# Side-chain replacements in a minibinder against an Actinomycetes transposase

The target was an IS204/IS1001/IS1096/IS1165 family transposase from Actinomycetes.

Target sequence: MLGVLFPHLARLRIDDVHAAGPVVRIEASTLTGRVACPGCGSLSDRVHSRYERRLSDTAISDREVLIRLRVRRLFCDNPACSKKTFAEAVPDLAARYGRRTTVLERVLCAVALTLGGRAGARLTQRLAAAVSRMTLLRMVRALPDPEYATPRVLGVDDFALRRGHHYSTILIDVESRRPVDVSPGVPSLRRASAMESQQLIGYVWEE

Starting binder sequence: MREYIIDYTGPSGKNKLRLRLSVITADILNLDNEEDQEKMDEIVKENKKEIKKIFKKKGIDLKNVGTDVREVN

Co-folded model of the target and the binder:
Amino acid sequence: MLGVLFPHLARLRIDDVHAAGPVVRIEASTLTGRVACPGCGSLSDRVHSRYERRLSDTAISDREVLIRLRVRRLFCDNPACSKKTFAEAVPDLAARYGRRTTVLERVLCAVALTLGGRAGARLTQRLAAAVSRMTLLRMVRALPDPEYATPRVLGVDDFALRRGHHYSTILIDVESRRPVDVSPGVPSLRRASAMESQQLIGYVWEE
Amino acid sequence: MREYIIDYTGPSGKNKLRLRLSVITADILNLDNEEDQEKMDEIVKENKKEIKKIFKKKGIDLKNVGTDVREVN
Repeated sequence: MLGVLFPHLARLRIDDVHAAGPVVRIEASTLTGRVACPGCGSLSDRVHSRYERRLSDTAISDREVLIRLRVRRLFCDNPACSKKTFAEAVPDLAARYGRRTTVLERVLCAVALTLGGRAGARLTQRLAAAVSRMTLLRMVRALPDPEYATPRVLGVDDFALRRGHHYSTILIDVESRRPVDVSPGVPSLRRASAMESQQLIGYVWEE
Repeated sequence: MREYIIDYTGPSGKNKLRLRLSVITADILNLDNEEDQEKMDEIVKENKKEIKKIFKKKGIDLKNVGTDVREVN
């Protein structure tokens, strides 16, 4: 039944679903089996470790949805491969490094392309999947490049901010509704690390 | 500050040792990021040596110690 309603969850084991106030939490695990190393393509099922990923998904009944997904890291058994271990991919659910399901990303991209950054960000709050204007911009920039042809009709959206120093412009071919080459002027933010790094380690024994 | 739980589980599943790791610097690890998972793997490996000593004193086979890592929120 969940697989029919939520096809992007169909290949997961659902361990728990509960409400935590305004948030629905879904605890899930990947199924077992062999997966390909992204570095060399060799198949592995030798588990090195497991990690919990946290993914935002589309809202259910006006409640935010968070998926806690336990994924495997596997040994790469190919001695010629530079990777000793790799994380299993969940391509039907989310991209590598993604913090959102692909389903949610498609919705947010549509919001950004239709409404632009400011109005788009306000709408995502109403959809219980709030993201910042900058997040919407990054999602649009990550779309595949369109074929470069002379656009027939150009639209300028809210991402082309008039602040001068930090802006990006998205030109949309109105007929195709796809972005036309964007030259973002947003500088890279650097992590401030002037303070000394320190790591605290403690032990709690449970038998 | 960010906290993580690392569970070391013996081969029978009966013995579990839990390490709570606290990081208070800009080197906070994002467990959704594969590069940060690799950094955490090194910490897990370094602590596994001590975990193995404790399991050995309890007579537990060290070859199949499983590890599970999550962030505490």

All structures and changes in binding described here were computed, not measured.

## The binder's helix

The first mutant, Gln37Glu/Glu50Val, was predicted to be strongly destabilizing for binding relative to the starting design, the initial baseline. In the binder's helix, Gln37 had rested against target Tyr51 and Arg73 and hydrogen-bonded to both, while Glu50 had done the same with target Tyr203. The mutant could not be placed reliably on the target, and the pairing left each replacement's share of the damage unknown.

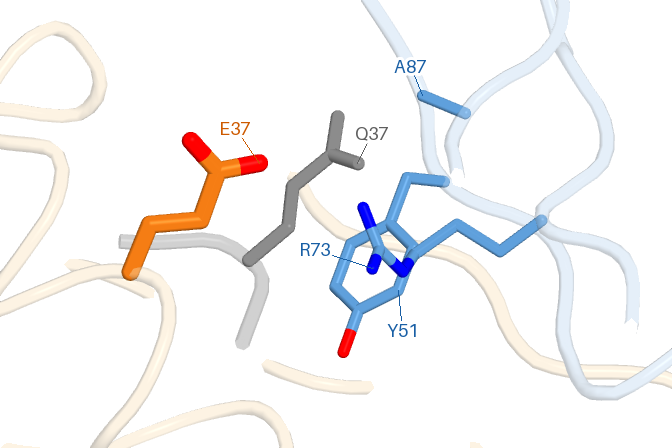
Gln37Glu is overlaid on the baseline pose, with the old side chain gray, the new one orange, and target Tyr51, Arg73 and Ala87 blue. Here and below, any dashes link polar atoms that lie close in one sampled model; only those that persist from model to model count as bonds in the text.

Against the baseline, Glu34Arg was predicted to give a far poorer binder. Glu34, also in the helix, had formed a salt bridge with target Arg96 and lain against target Ala87 and Tyr97. No trustworthy pose emerged for the mutant, but reversing the charge plausibly turned attraction to Arg96 into repulsion.

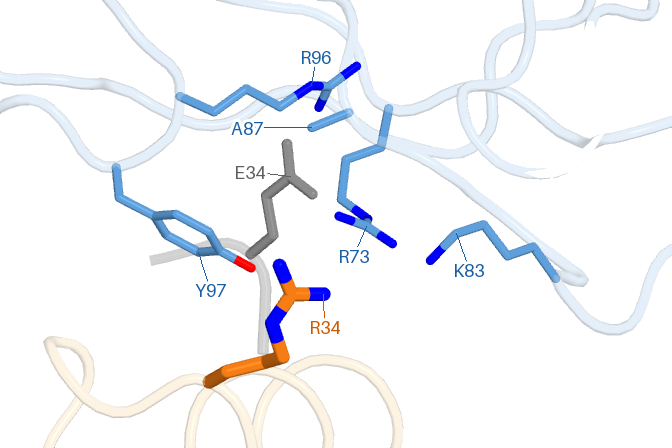
Glu34Arg is overlaid on the baseline pose near target Ala87, Arg96 and Tyr97.

The computed expectation for Gln37Asn was greatly weakened binding. Asparagine keeps glutamine's amide but is a methylene shorter, so it may have lacked the reach to preserve the contacts with target Tyr51 and Arg73. Without a dependable mutant complex, this remained an inference.

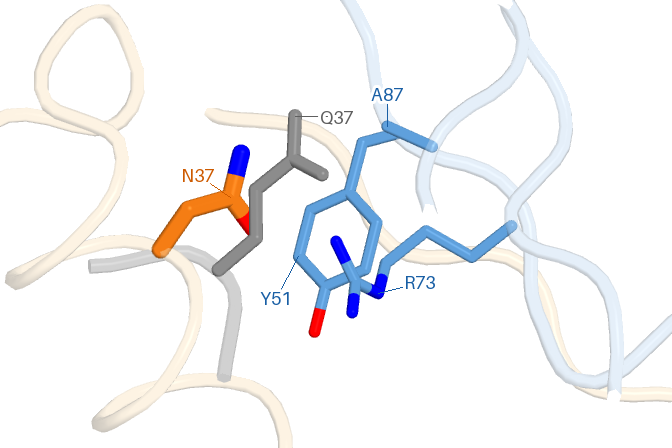
Gln37Asn is overlaid on the baseline pose beside target Tyr51, Arg73 and Ala87.

## From the second strand through the loop

Following Asn15Arg/Ala26Ser, the binder was expected to hold the target more tightly, and this mutant became the baseline. Neither original residue had kept a steady contact. On the binder's second strand, Arg15 now formed a salt bridge with target Asp181 and leaned on target Trp205, while Ser26, in the following loop, hydrogen-bonded to target Glu196.

Arginine's charge and long side chain suit a site that is both acidic and aromatic, but neither replacement was tested alone. The binder also shifted, and its Glu50 lost the hydrogen bond to target Tyr203, suggesting that this bond was dispensable.

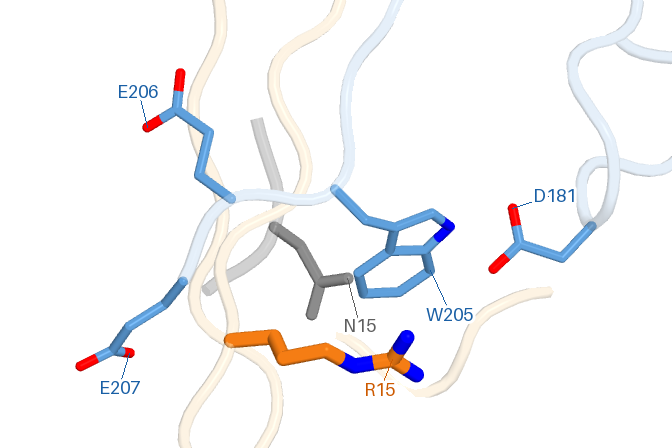
Asn15Arg is shown near target Asp181 and Trp205, with the earlier binder overlaid on the new pose.

Per the model, Arg15Gly/Ile24Val impaired recognition of the target. Glycine gave up the salt bridge to target Asp181 and only grazed target Trp205, Glu206 and Glu207. Binder Val24 kept the backbone hydrogen bond that Ile24 had made with target Ser197. The missing arginine was therefore the likelier cause, although the pair could not prove it.

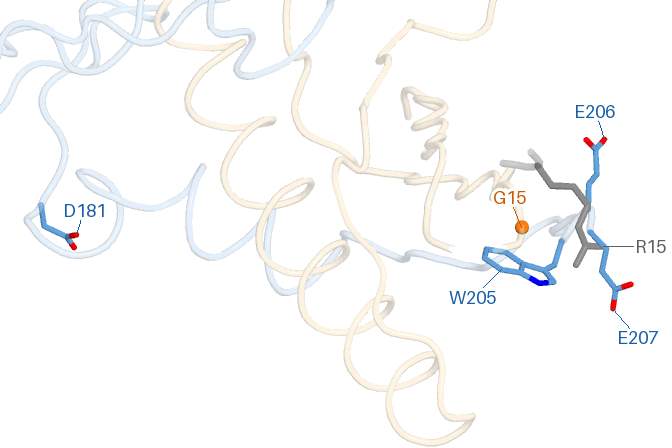
Arg15Gly is shown with target Asp181, Trp205, Glu206 and Glu207.

The predicted verdict on Leu29Asp/Glu34Lys was sharply reduced binding. Binder Leu29 had no lasting partner, whereas Glu34 in this baseline touched and hydrogen-bonded to target Tyr97. The mutant's placement was uncertain. A positive charge near target Arg96 echoed Glu34Arg, though Asp29 may also have contributed.

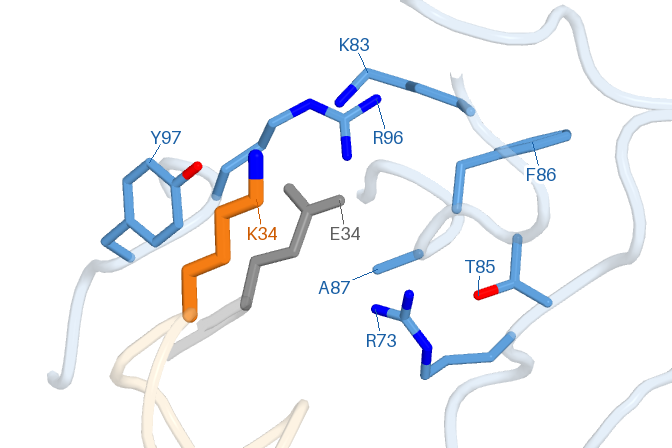
Glu34Lys is overlaid on the baseline pose among target Arg73, Lys83, Arg96 and Tyr97.

Asn30Asp was computed to be stabilizing for binding and was carried into the baseline. In the binder's loop, Asn30 had only brushed target Arg99, whereas aspartate formed a salt bridge with it. Adding a complementary charge with almost no change in shape probably explained the gain. Nearby, binder Asn33 and Glu35 picked up contacts with target Tyr97.

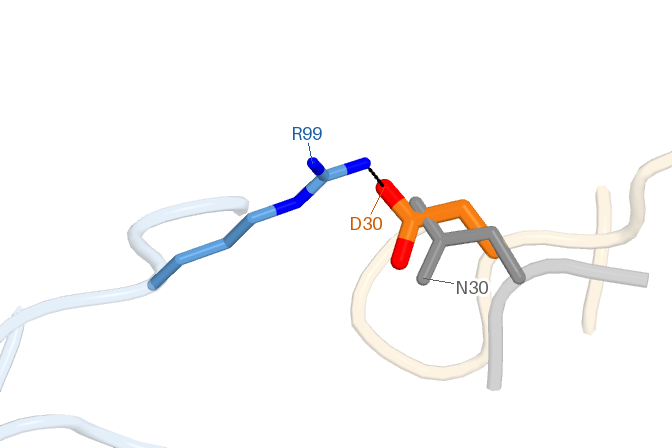
Asn30Asp is shown beside target Arg99.

Compared with this new baseline, Ile24Tyr/Gln37Glu was predicted to leave a much poorer binder. Ile24 had bonded through its backbone to target Ser197, and Gln37 had still engaged target Tyr51 and Arg73. No reliable pose showed what replaced these contacts. Glutamate might look attractive beside an arginine, yet both mutants carrying Gln37Glu fared badly, each with another replacement that could have been responsible.

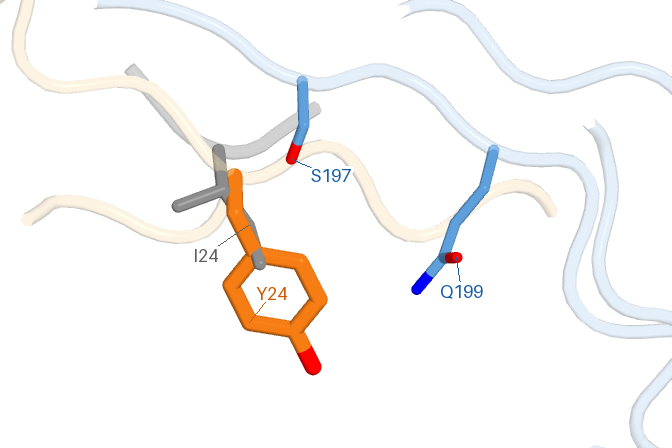
Ile24Tyr is overlaid on the baseline pose near target Ser197 and Gln199.

## Along the target strand around Tyr51

The prediction for Arg70Asn was that it weakened binding severely. Arg70, on the binder's third strand, had lain against target Glu52, and the mutant found no convincing placement. A short, neutral side chain may have sacrificed both packing and a favorable charge near that glutamate, although this modest contact did not fully explain so large a loss.

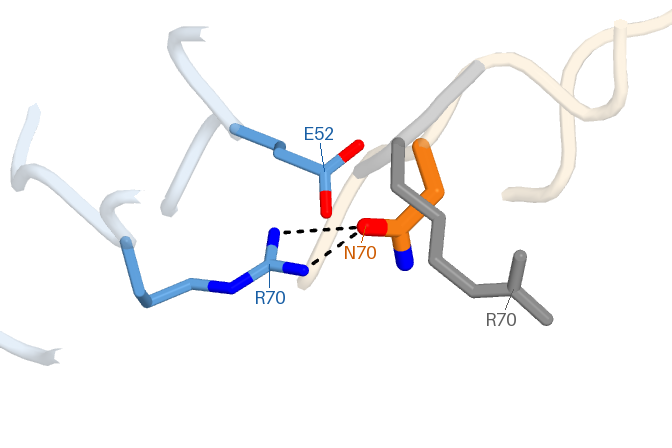
Binder replacement Arg70Asn is shown with target Glu52 and the target's own Arg70.

With Asp32Asn, the binder was predicted to bind more tightly, and the replacement joined the baseline. In the binder's loop, Asp32 had formed a salt bridge with target Arg53. Asn32 made a hydrogen bond instead, while retaining the packing on Arg53 and the hydrogen bond to the backbone of target Arg54. The contacts did not reveal why the neutral amide did better, but the salt bridge was evidently not required.

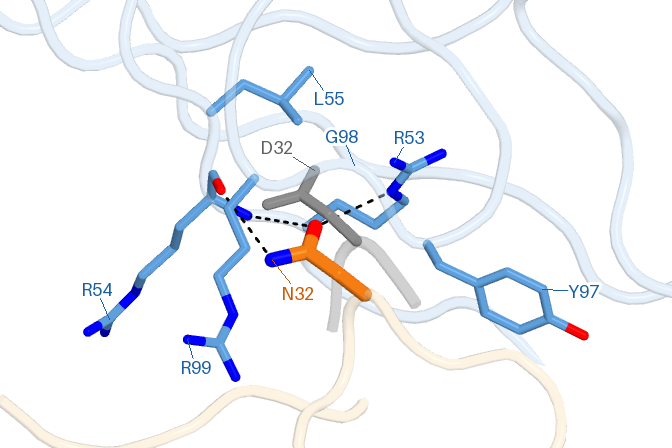
Asp32Asn is shown with target Arg53, Arg54, Tyr97 and Arg99.

According to the model, Gln37Trp impaired recognition. Tryptophan pressed against target Ser49, Tyr51 and Arg73 but lacked glutamine's hydrogen bonds. The binder moved, and its Asn32 lost the hydrogen bonds to target Arg53 and Arg54, engaging target Tyr51 instead. The bulky ring apparently could not make up for the polar network it disturbed.

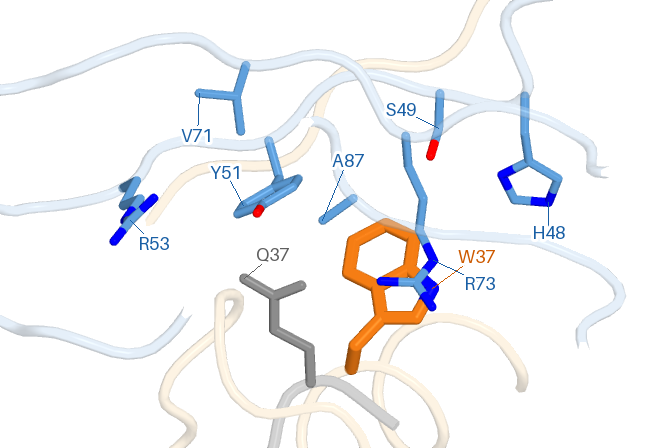
Gln37Trp is shown among target Ser49, Tyr51, Arg53 and Arg73.

## The second strand and the far end of the helix

The computed verdict on Ser22Asn was essentially unchanged binding, so the baseline kept serine. Binder Ser22 had only skimmed target Gln199. Although the pose shifted, asparagine made similarly faint contact with target Gln199, Leu200 and Ile201, probably too little to matter.

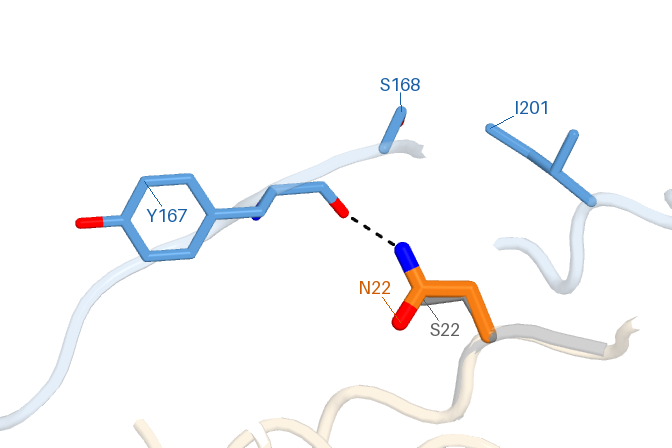
Ser22Asn is shown near target Tyr167, Ser168 and Ile201, with the baseline binder overlaid on the new pose.

Ile24Leu was predicted to be about neutral for binding and was not retained. By this stage binder Ile24 had no persistent target contact, and leucine scarcely reached target Ser197. Exchanging similar hydrophobic side chains at so loose a site appeared to change little.

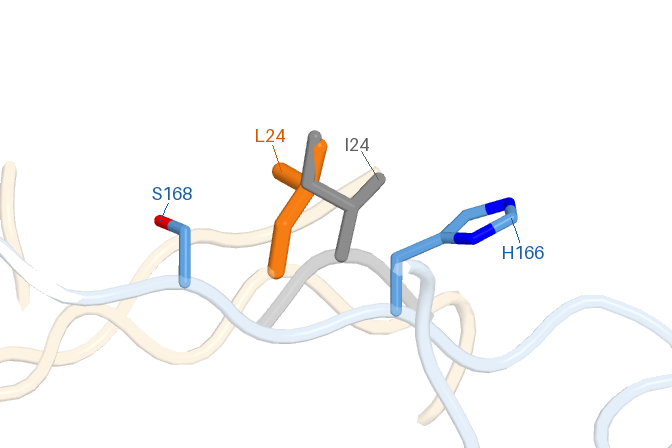
Ile24Leu is shown with target His166 and Ser168.

Against the baseline, Lys57Tyr was predicted to leave binding much as it was, and lysine stayed. The pose shifted, but neither side chain at this helix position steadily touched the target, which probably explained the tolerance for such different chemistry.

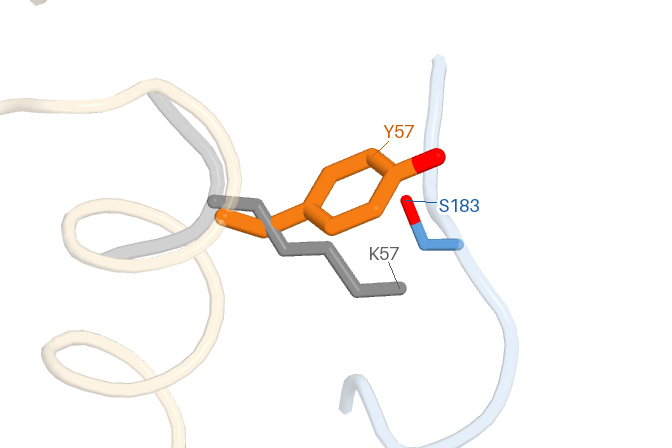
Lys57Tyr is shown with target Ser183, with the baseline binder overlaid on the new pose.

Arg20Asn/Thr25Asp was expected to weaken binding. Binder Arg20 had lightly touched target Gln199, whereas Asn20 made a backbone hydrogen bond with target Ile201. Binder position 25 had no steady partner before or after. As the pose shifted, binder Asp27 gained a hydrogen bond to target Ser197, and binder Thr67 lost its packing against target Ser49. These mixed changes pointed to no clear cause.

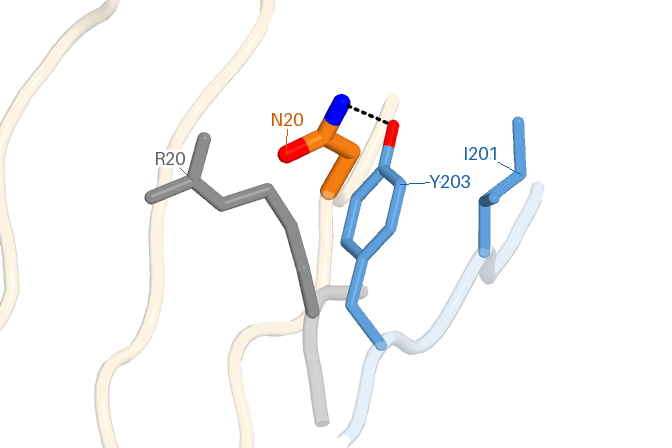
Arg20Asn is shown near target Ile201 and Tyr203, with the baseline binder overlaid on the new pose.

## The loop beside target Tyr51

Following Leu31Glu, the binder was predicted to bind far less tightly. Leu31 had nestled against target Tyr51, but glutamate formed a salt bridge with target Arg99 instead. The binder shifted, and although its helix gained contacts, its Asn32 lost hold of target Arg53 and Arg54. The new charge pairing seemingly could not repay the lost hydrophobic packing and loop contacts.

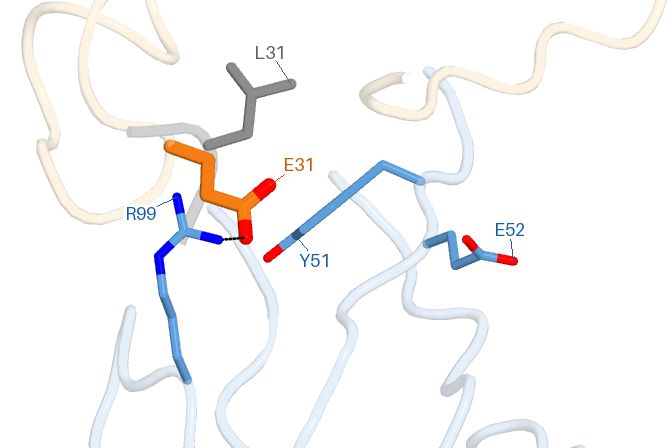
Leu31Glu is shown with target Tyr51, Glu52 and Arg99.

## The interface as a whole

The best design was the last baseline, Asn15Arg/Ala26Ser/Asn30Asp/Asp32Asn, which was predicted to bind far better than the start and had a confidently modelled interface.

Final binder sequence: MREYIIDYTGPSGKRKLRLRLSVITSDILDLNNEEDQEKMDEIVKENKKEIKKIFKKKGIDLKNVGTDVREVN

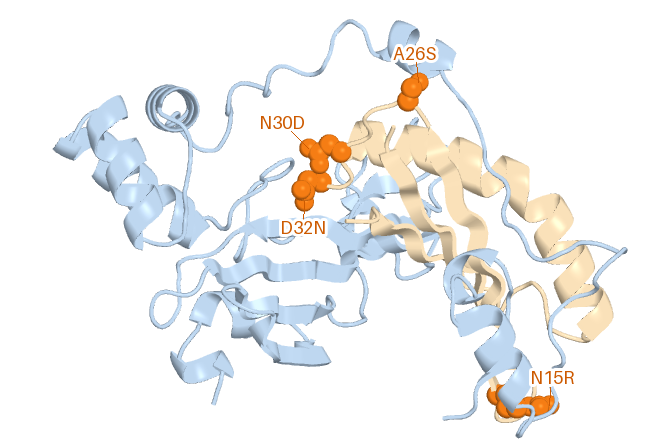
The final complex is shown with the target pale blue, the binder pale orange, and side chains that differ from the start as orange spheres.

The predictions favored a binder built around target Tyr51, which was contacted by binder Leu31, Gln37, Met40, Asp41 and Val69. Binder Thr67 and Val69 paired backbone to backbone with that same target strand. Acidic binder residues met the surrounding target arginines: Asp30 with Arg99, Glu34 with Arg96, Glu38 and Asp41 with Arg73, and Asp68 with Arg70.

Among the binder positions tested, the predictions favored hydrophobic leucine at 31, negative charges at 30 and 34, a neutral amide at 32, glutamine's reach and hydrogen bonding at 37, and arginine at 70. Binder Arg15 and Ser26 were favored as a pair, with Arg15 finally resting on target Trp205 and Glu206. Binder positions 22, 24 and 57 tolerated the single replacements tried.

The predictions argued against a positive charge at binder position 34, a shorter or bulkier residue at 37, a short neutral residue at 70, and trading the packing at 31 for a salt bridge.